Shaping a nanobody against a Chloroflexota monooxygenase

The target is an antibiotic biosynthesis monooxygenase from Chloroflexota, or possibly one domain of it. The site spans helices, strands and a loop, and mixes hydrophobic side chains with charged ones.

Target sequence: MEVVMYIFQVHHYIKPESVEAYKSATLENALKTRLEPGVLRFEFFQDTADPTHFSLFEVYADMAARDAHLETEHFLKWKDVYLATQARKGEGHEFIAIYPEEGEWKKV

The binder is a 116-residue nanobody that meets this site with its three variable loops, CDR1, CDR2 and CDR3.

Starting binder sequence: QLQLVESGGGLVQAGGSMRLSCAASGTIRGAIVGWHRQAPGKQRELVAKISSRAAIYDDSVKGRFTISRDNTKNTVYLQMNSLKVEDTAVYYCAAEVFTPRNDEYWGQGTQVTVSS

A model of the two together, with the target as the first chain:
């Protein structure tokens, strides 16, 4: 099967004065992103030790689903807010599924 | 890999105008793209960045420079008006692409020289 689940974790570092604007925009984006076909997970977290540090866990059924996400109005609107609120460049890592195995993941 | 090629630099008189172009080898629609500059003996500094529609500018260029993008041509522009000798620098295009690793790509730079 050429279809490969696309899994990654990203980290965002936000200016202290911009935390509320960033959270509001990212929550709006997350709520709409969960409705997209092919988005299996889109989960948003704040670091308990550093309130300016946020992470997202994102799982797409395939690369085409992620490409479609990057073209949505809610992502593009979010990206404008992210530009204005980031303190520095984010970072991220891509993963393969070991458990549950690829194919056992279902949209939530 | 995304490649970025700057063009449009050169020599211009103080008070003049110049437009820089940054052509990308692939789509930049999802990217944050910016212009940076480095004067001799100085650190590279941000000039302007553009995301979807929003742009931010360094205070030293606000009102004089305008960043814009044409996604159909995969190109970002920097319109520079009311140029000052202090704007003399190598100008670099950079793109932060929303890949899982937050890849960042840089062009080779184009020289802008503002003469008094």
């Amino acid at each position: 099967m050429e279809v490969v689940m696309y899994i990654f974790q990203v980290h965002h570092y936000i200016k202290p004065e911009s935390v509320e604007a960033y959270k509001s925009a990212t929550l709006e984006n997350a709520l709409k992103t969960r409705l997209e076909p092919g988005v299996l997970r889109f989960e948003f977290f704040q670091d308990t030790a550093d309130p300016t540090h946020f992470s997202l866990f994102e799982v797409y059924a395939d690369m085409a689903a992620r490409d479609a996400h990057l073209e949505t109005e809610h992502f593009l609107k979010w990206k404008d807010v992210y530009l204005a609120t980031q303190a520095r460049k984010g970072e991220g890592h891509e993963f393969i599924a070991i458990y549950p195995e690829e194919g056992e993941w279902k949209k939530v | 890999q995304l490649q970025l090629v700057e063009s449009g630099g050169g020599l211009v008189q103080a008070g003049g105008s110049m437009r820089l172009s940054c052509a990308a080898s692939g789509t930049i629609r999802g990217a944050i793209v910016g212009w940076h500059r480095q004067a001799p003996g100085k650190q590279r500094e941000l000039v302007a960045k553009i995301s979807s529609r929003a742009a931010i500018y360094d205070d030293s260029v606000k009102g004089r420079f305008t960043i814009s993008r044409d996604n159909t041509k995969n190109t970002v522009y920097l319109q520079m008006n009311s140029l000052k000798v202090e704007d003399t620098a190598v100008y670099y295009c950079a793109a932060e692409v929303f890949t899982p690793r937050n890849d960042e790509y840089w062009g080779q730079g184009t020289q802008v020289t503002v003469s008094s």

All structures and outcomes here are computed, and none is confirmed by experiment. Residues are numbered sequentially along each chain, not by an antibody scheme. Each step changes the working design, meaning the best binder so far, and is compared with it.

1. Ser52→Arg/Pro100→Leu. In CDR2, Ser52 rests on target Leu76 and hydrogen-bonds to its backbone, while its own backbone bonds to target Asp80. In CDR3, Pro100 lies against target Tyr6, Phe8 and Glu94 and shares a backbone hydrogen bond with His93. Does binding go up, go down or stay flat?

Result: Down, by prediction. The variant cannot be placed reliably on the target, so its contacts are unknown, and either change could be responsible.

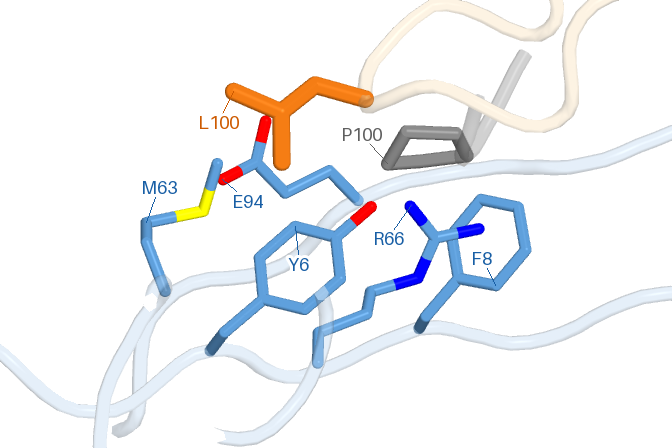
Pro100→Leu is shown near target Tyr6, Phe8 and Glu94, with the old side chain gray, the new one orange and target residues blue. In every panel, a dashed line is a polar contact in that particular model; the text counts only contacts that most of the models share.

2. Ser52→Gly/Pro100→Asn. These changes replace the hydroxyl that bonds to target Leu76 and the ring that meets target Tyr6 and Phe8. How does binding change?

Result: Predicted binding erodes. No dependable pose emerges. Glycine and asparagine both allow more backbone freedom than the residues they replace, which may loosen the loops, but their effects cannot be separated here.

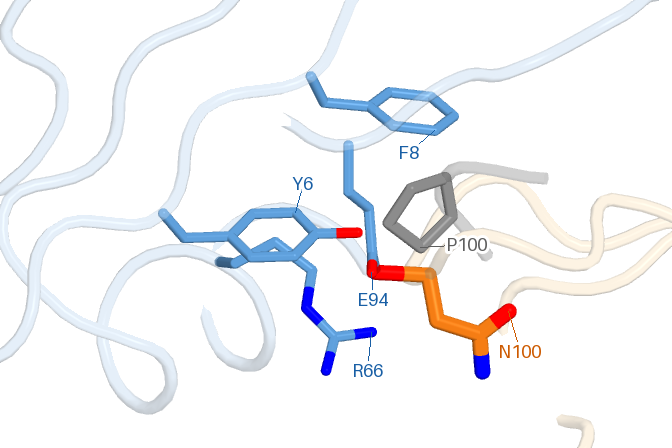
Pro100→Asn is shown with target Tyr6, Phe8, Arg66 and Glu94.

3. Ser51→Thr. This CDR2 serine sits against target Lys79 and Leu83 and hydrogen-bonds to Asp80. Would you keep the variant or drop it?

Result: Drop it; modelled binding suffers. The binder's placement is uncertain. Threonine retains the hydroxyl but adds a methyl group, for which there may be no room so near the target helix.

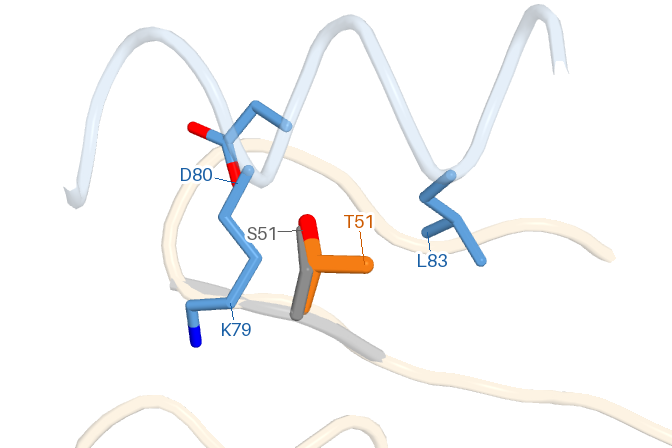
Ser51→Thr is laid onto the working design's pose beside target Lys79, Asp80 and Leu83.

4. Glu96→Thr/Asn102→Trp. In CDR3, Glu96 touches target Lys89. Binder Asn102 lies along target Gly90 and Glu91, with hydrogen bonds to Lys89 and the Gly90 backbone. Does this pair enhance binding?

Result: No, it is predicted to reduce binding. The complex is too uncertain to read contacts from. Tryptophan's bulk or the loss of an acid near target Lys89 could each contribute.

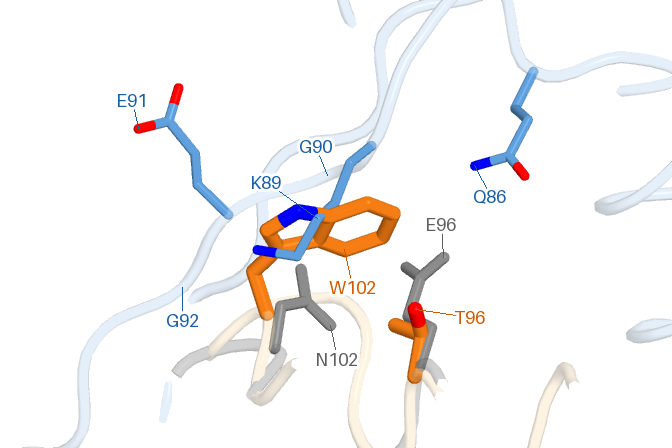
Glu96→Thr/Asn102→Trp is laid onto the working design's pose near target Gln86, Lys89, Gly90 and Glu91.

5. Ile32→Val. This CDR1 isoleucine nestles against target Lys79 and Leu83. Would the variant bind any differently from the working design?

Result: Yes, more weakly in the prediction. No trustworthy pose is found. Valine is one carbon smaller and may fall short of the nonpolar surface that the target's leucine and lysine stem offer.

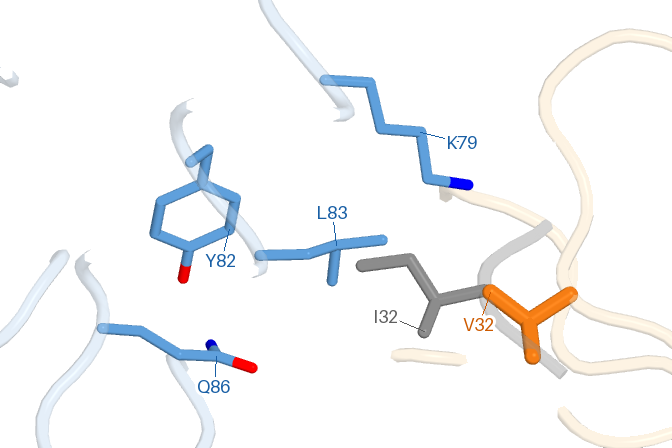
Ile32→Val is shown with target Lys79, Tyr82, Leu83 and Gln86.

6. Ser51→Gly. This removes the side chain of the serine that touches target Lys79 and Leu83 and bonds to Asp80. Is binding up, down or flat?

Result: Up, by a large predicted margin, and this becomes the working design. Gly51 only grazes those three residues. Binder Glu96 gains a hydrogen bond to the target Gly90 backbone, while binder Arg53 loses its salt bridge to target Asp80. Since threonine does worse than serine and glycine far better, space or backbone freedom probably matters more here than a hydrogen bond.

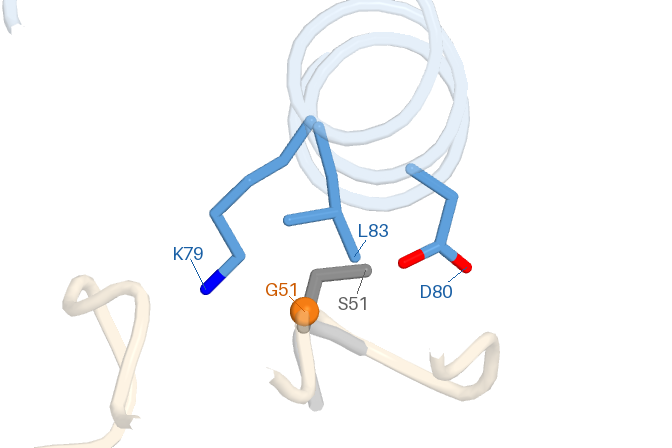
Ser51→Gly is shown with target Lys79, Asp80 and Leu83.

7. Ile56→Thr. In CDR2, Ile56 leans on target Leu83. What does the change do to binding?

Result: It sharply erodes predicted binding. The variant has no reliable placement. Threonine is smaller and more polar, so it probably covers the target's hydrophobic leucine poorly.

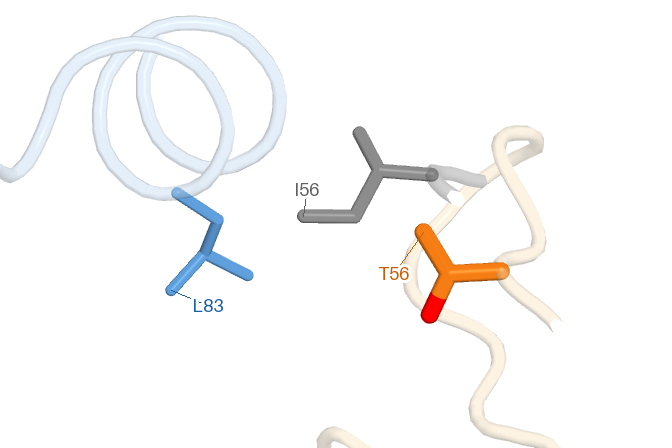
Ile56→Thr is shown with target Leu83.

8. Glu96→Tyr. Glu96 now touches target Lys89 and hydrogen-bonds to the Gly90 backbone. Would you keep this variant or drop it?

Result: Drop it; computed binding suffers. Tyr96 finds no lasting contact with the target. Binder Glu104 gains a salt bridge to target Lys89, but binder Ile32 and Asn102 lose contact with target Tyr82 and Glu91, respectively. A flexible acid seems to suit this lysine-bearing loop better than a neutral ring.

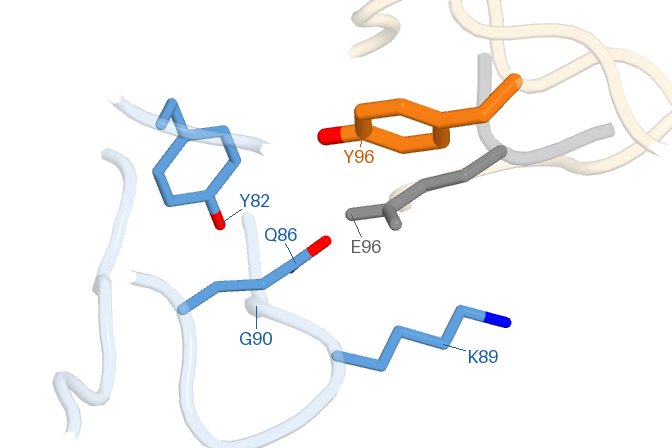
Glu96→Tyr is shown with target Tyr82, Gln86, Lys89 and Gly90.

9. Asn102→Met. Asn102 lies on target Gly90 and Glu91, bonding to Gly90 through its side chain and to Lys89 through its backbone. Does methionine enhance binding?

Result: No, predicted binding is about the same, and asparagine stays. Met102 keeps the packing and the backbone bond, gives up the bond to target Gly90 and reaches target Val10. The added hydrophobic contact may offset the lost polar one.

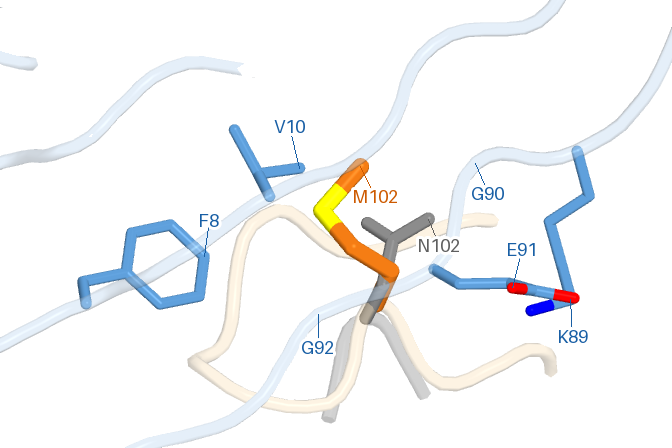
Asn102→Met is shown with target Phe8, Val10 and Lys89 through Gly92.

10. Arg29→Gly/Asn102→Arg. In CDR1, Arg29 lies against target Glu71 in a salt bridge, and its backbone bonds to target Lys79. Binder Asn102 still meets target Lys89, Gly90 and Glu91. Would this variant bind any differently?

Result: Yes, it is predicted to bind more strongly, and both changes carry forward. Gly29 retains only the backbone bond. Arg102 still meets the same target residues, trading the Gly90 hydrogen bond for one to His12 and touching Val10. Binder Pro100 loses its backbone bond to target His93. A more flexible CDR1 or a longer reach from CDR3 could explain the gain; this step alone cannot say which.

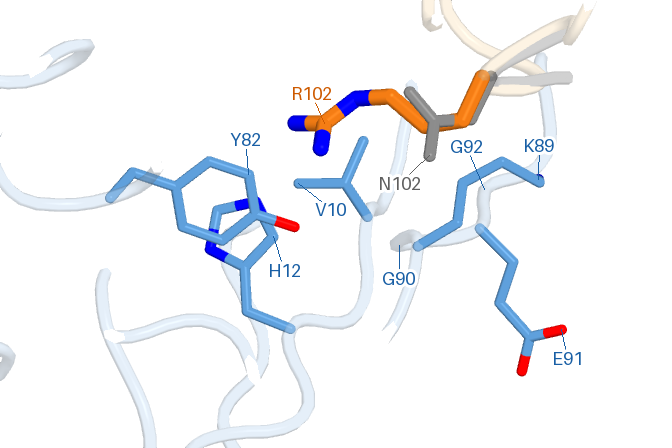
Asn102→Arg is shown with target Val10, His12, Tyr82 and Lys89 through Gly92.

11. Gly29→Trp/Ser52→Lys. Gly29 bonds through its backbone to target Lys79, and binder Ser52 engages target Leu76 and Asp80. Does binding move up, move down or stay flat?

Result: Down, and steeply so in the prediction. No credible pose is available. Either larger side chain might crowd the target's helical surface, though position 29 has already accommodated arginine, so size alone is a doubtful explanation there.

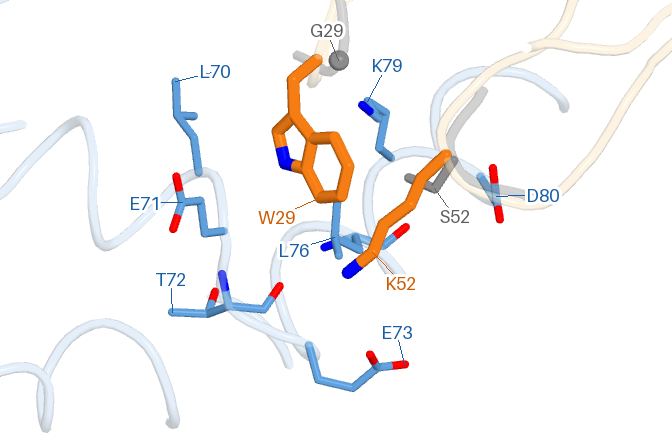
Gly29→Trp/Ser52→Lys is laid onto the working design's pose near target Leu70, Glu71, Leu76, Lys79 and Asp80.

12. Arg102→Met. Arg102 touches target Val10, Gly90 and Glu91 and hydrogen-bonds to His12 and Lys89. How does binding respond?

Result: Modelled binding stays about as it is, and arginine remains. Met102 keeps the contacts with target Lys89, Gly90 and Glu91 but not Val10 or His12, so those two appear to add little. With methionine matching both asparagine and arginine, the gain in step 10 more likely comes from Arg29→Gly.

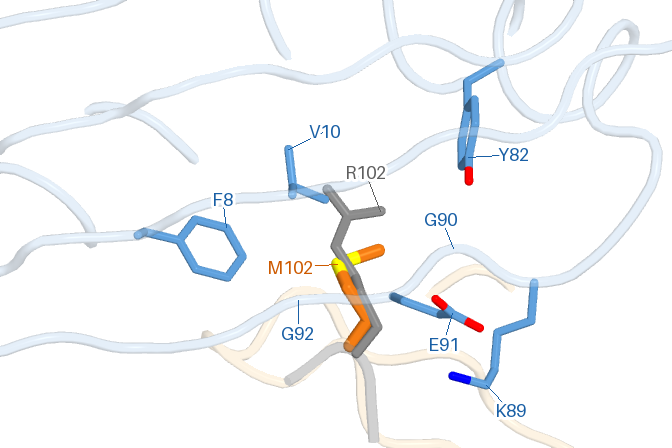
Arg102→Met is shown with target Phe8, Val10, Tyr82 and Lys89 through Gly92.

13. Gly30→Ser. This CDR1 glycine only brushes target Lys79. Would you keep the change or drop it?

Result: Keep it; predicted binding improves, and it joins the working design. Ser30 rests against target Leu70, and its backbone hydrogen-bonds to target Lys79. A small side chain may fill a gap while steadying the loop for that bond.

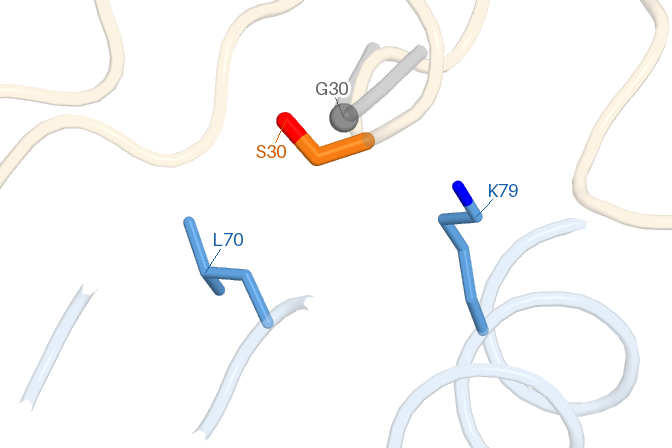
Gly30→Ser is shown with target Leu70 and Lys79.

14. Pro100→Asn. The proline still sits against target Tyr6, Phe8 and Glu94. Does this change, made alone, enhance binding?

Result: No, it reduces computed binding. Asn100 makes only glancing contact with target Phe8, Gly92 and Glu94, although binder Lys49 gains a hydrogen bond to target Gln86. The aromatic patch probably prefers proline's rigid, nonpolar ring to a polar amide.

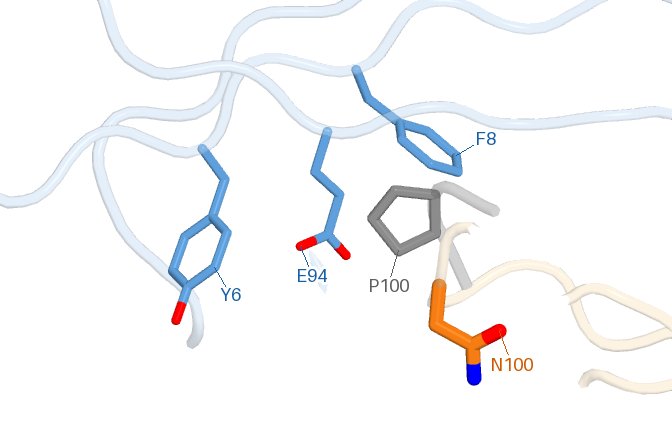
Pro100→Asn is shown with target Tyr6, Phe8 and Glu94.

15. Ala31→Asp. In the working design, this CDR1 alanine scarcely reaches target Lys79. Would the variant bind any differently?

Result: Yes, it is expected to bind more weakly. Asp31 holds no steady target contact, and its neighbours let go: Gly29 and Ile32 of target Lys79, and Ser30 of target Leu70. New hydrogen bonds, from binder Lys49 to target Leu83 and Gln86 and from binder Ser52 to target Lys79, do not compensate. The acid seems to unsettle CDR1 instead of pairing with the lysine.

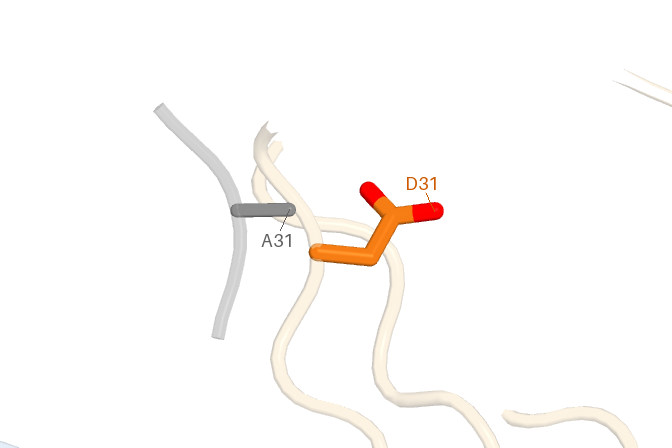
Ala31→Asp is shown with no target residue close enough to be drawn.

16. Ala55→Gly/Pro100→Leu. In CDR2, Ala55 skims target Leu83, while binder Pro100 lies on target Tyr6, Phe8 and Glu94. Is binding up, down or flat?

Result: Down, as modelled. Gly55 has no persistent target contact, and Leu100 only grazes target Tyr6, Phe8, Gly92 and Glu94. This suggests that hydrophobicity cannot replace proline's shape, though the glycine may share responsibility.

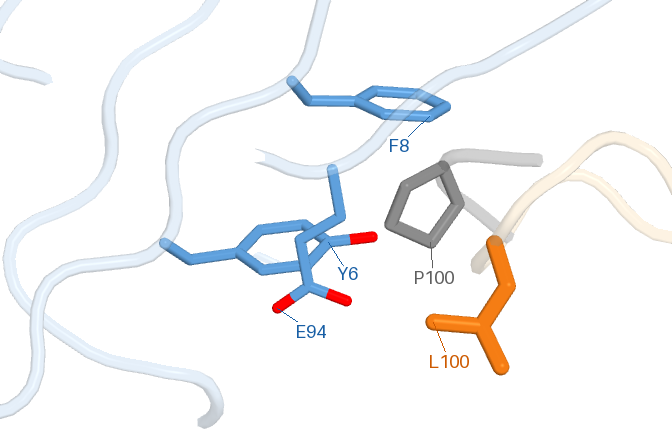
Pro100→Leu is shown with target Tyr6, Phe8 and Glu94.

The best design overall comes from step 13 and carries Arg29→Gly/Gly30→Ser/Ser51→Gly/Asn102→Arg. It is predicted to bind far better than the starting design, and its interface is modelled with confidence.

Final binder sequence: QLQLVESGGGLVQAGGSMRLSCAASGTIGSAIVGWHRQAPGKQRELVAKIGSRAAIYDDSVKGRFTISRDNTKNTVYLQMNSLKVEDTAVYYCAAEVFTPRRDEYWGQGTQVTVSS

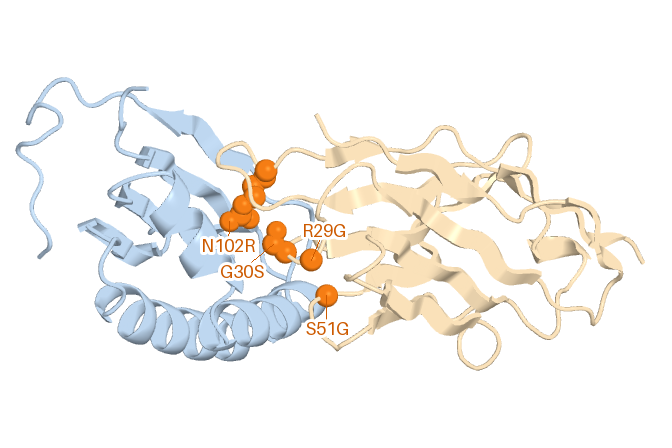
The whole final complex is shown with the target pale blue, the binder pale orange and the side chains that differ from the start as orange spheres.

Along the target's helical surface, the predictions favor small binder residues and backbone hydrogen bonds to target Lys79 and Asp80. Glycine at binder position 51 gives the largest gain, serine helps at 30, and glycine probably helps at 29. Binder Ser52, Arg53 and Ala54 all offer their backbones to target Asp80. Beside them, the predictions favor isoleucine at 32 and 56 to cover target Leu83.

In CDR3, they favor proline at 100 against target Tyr6 and Phe8, and glutamate at 96 beside target Lys89. Binder Phe98 lies among target Phe75, Trp78, Lys79 and Tyr82, though no step tests it. Position 102 is more tolerant, with asparagine, methionine and arginine faring similarly.

The predictions argue against a larger residue at binder position 51, a shorter one at 32, a smaller polar one at 56, aspartate at 31, tyrosine at 96 and replacing Pro100. Every variant that replaces binder Ser52 also fares worse, as does the one with tryptophan at 102, but these changes always come paired with another, so the case against them is less certain.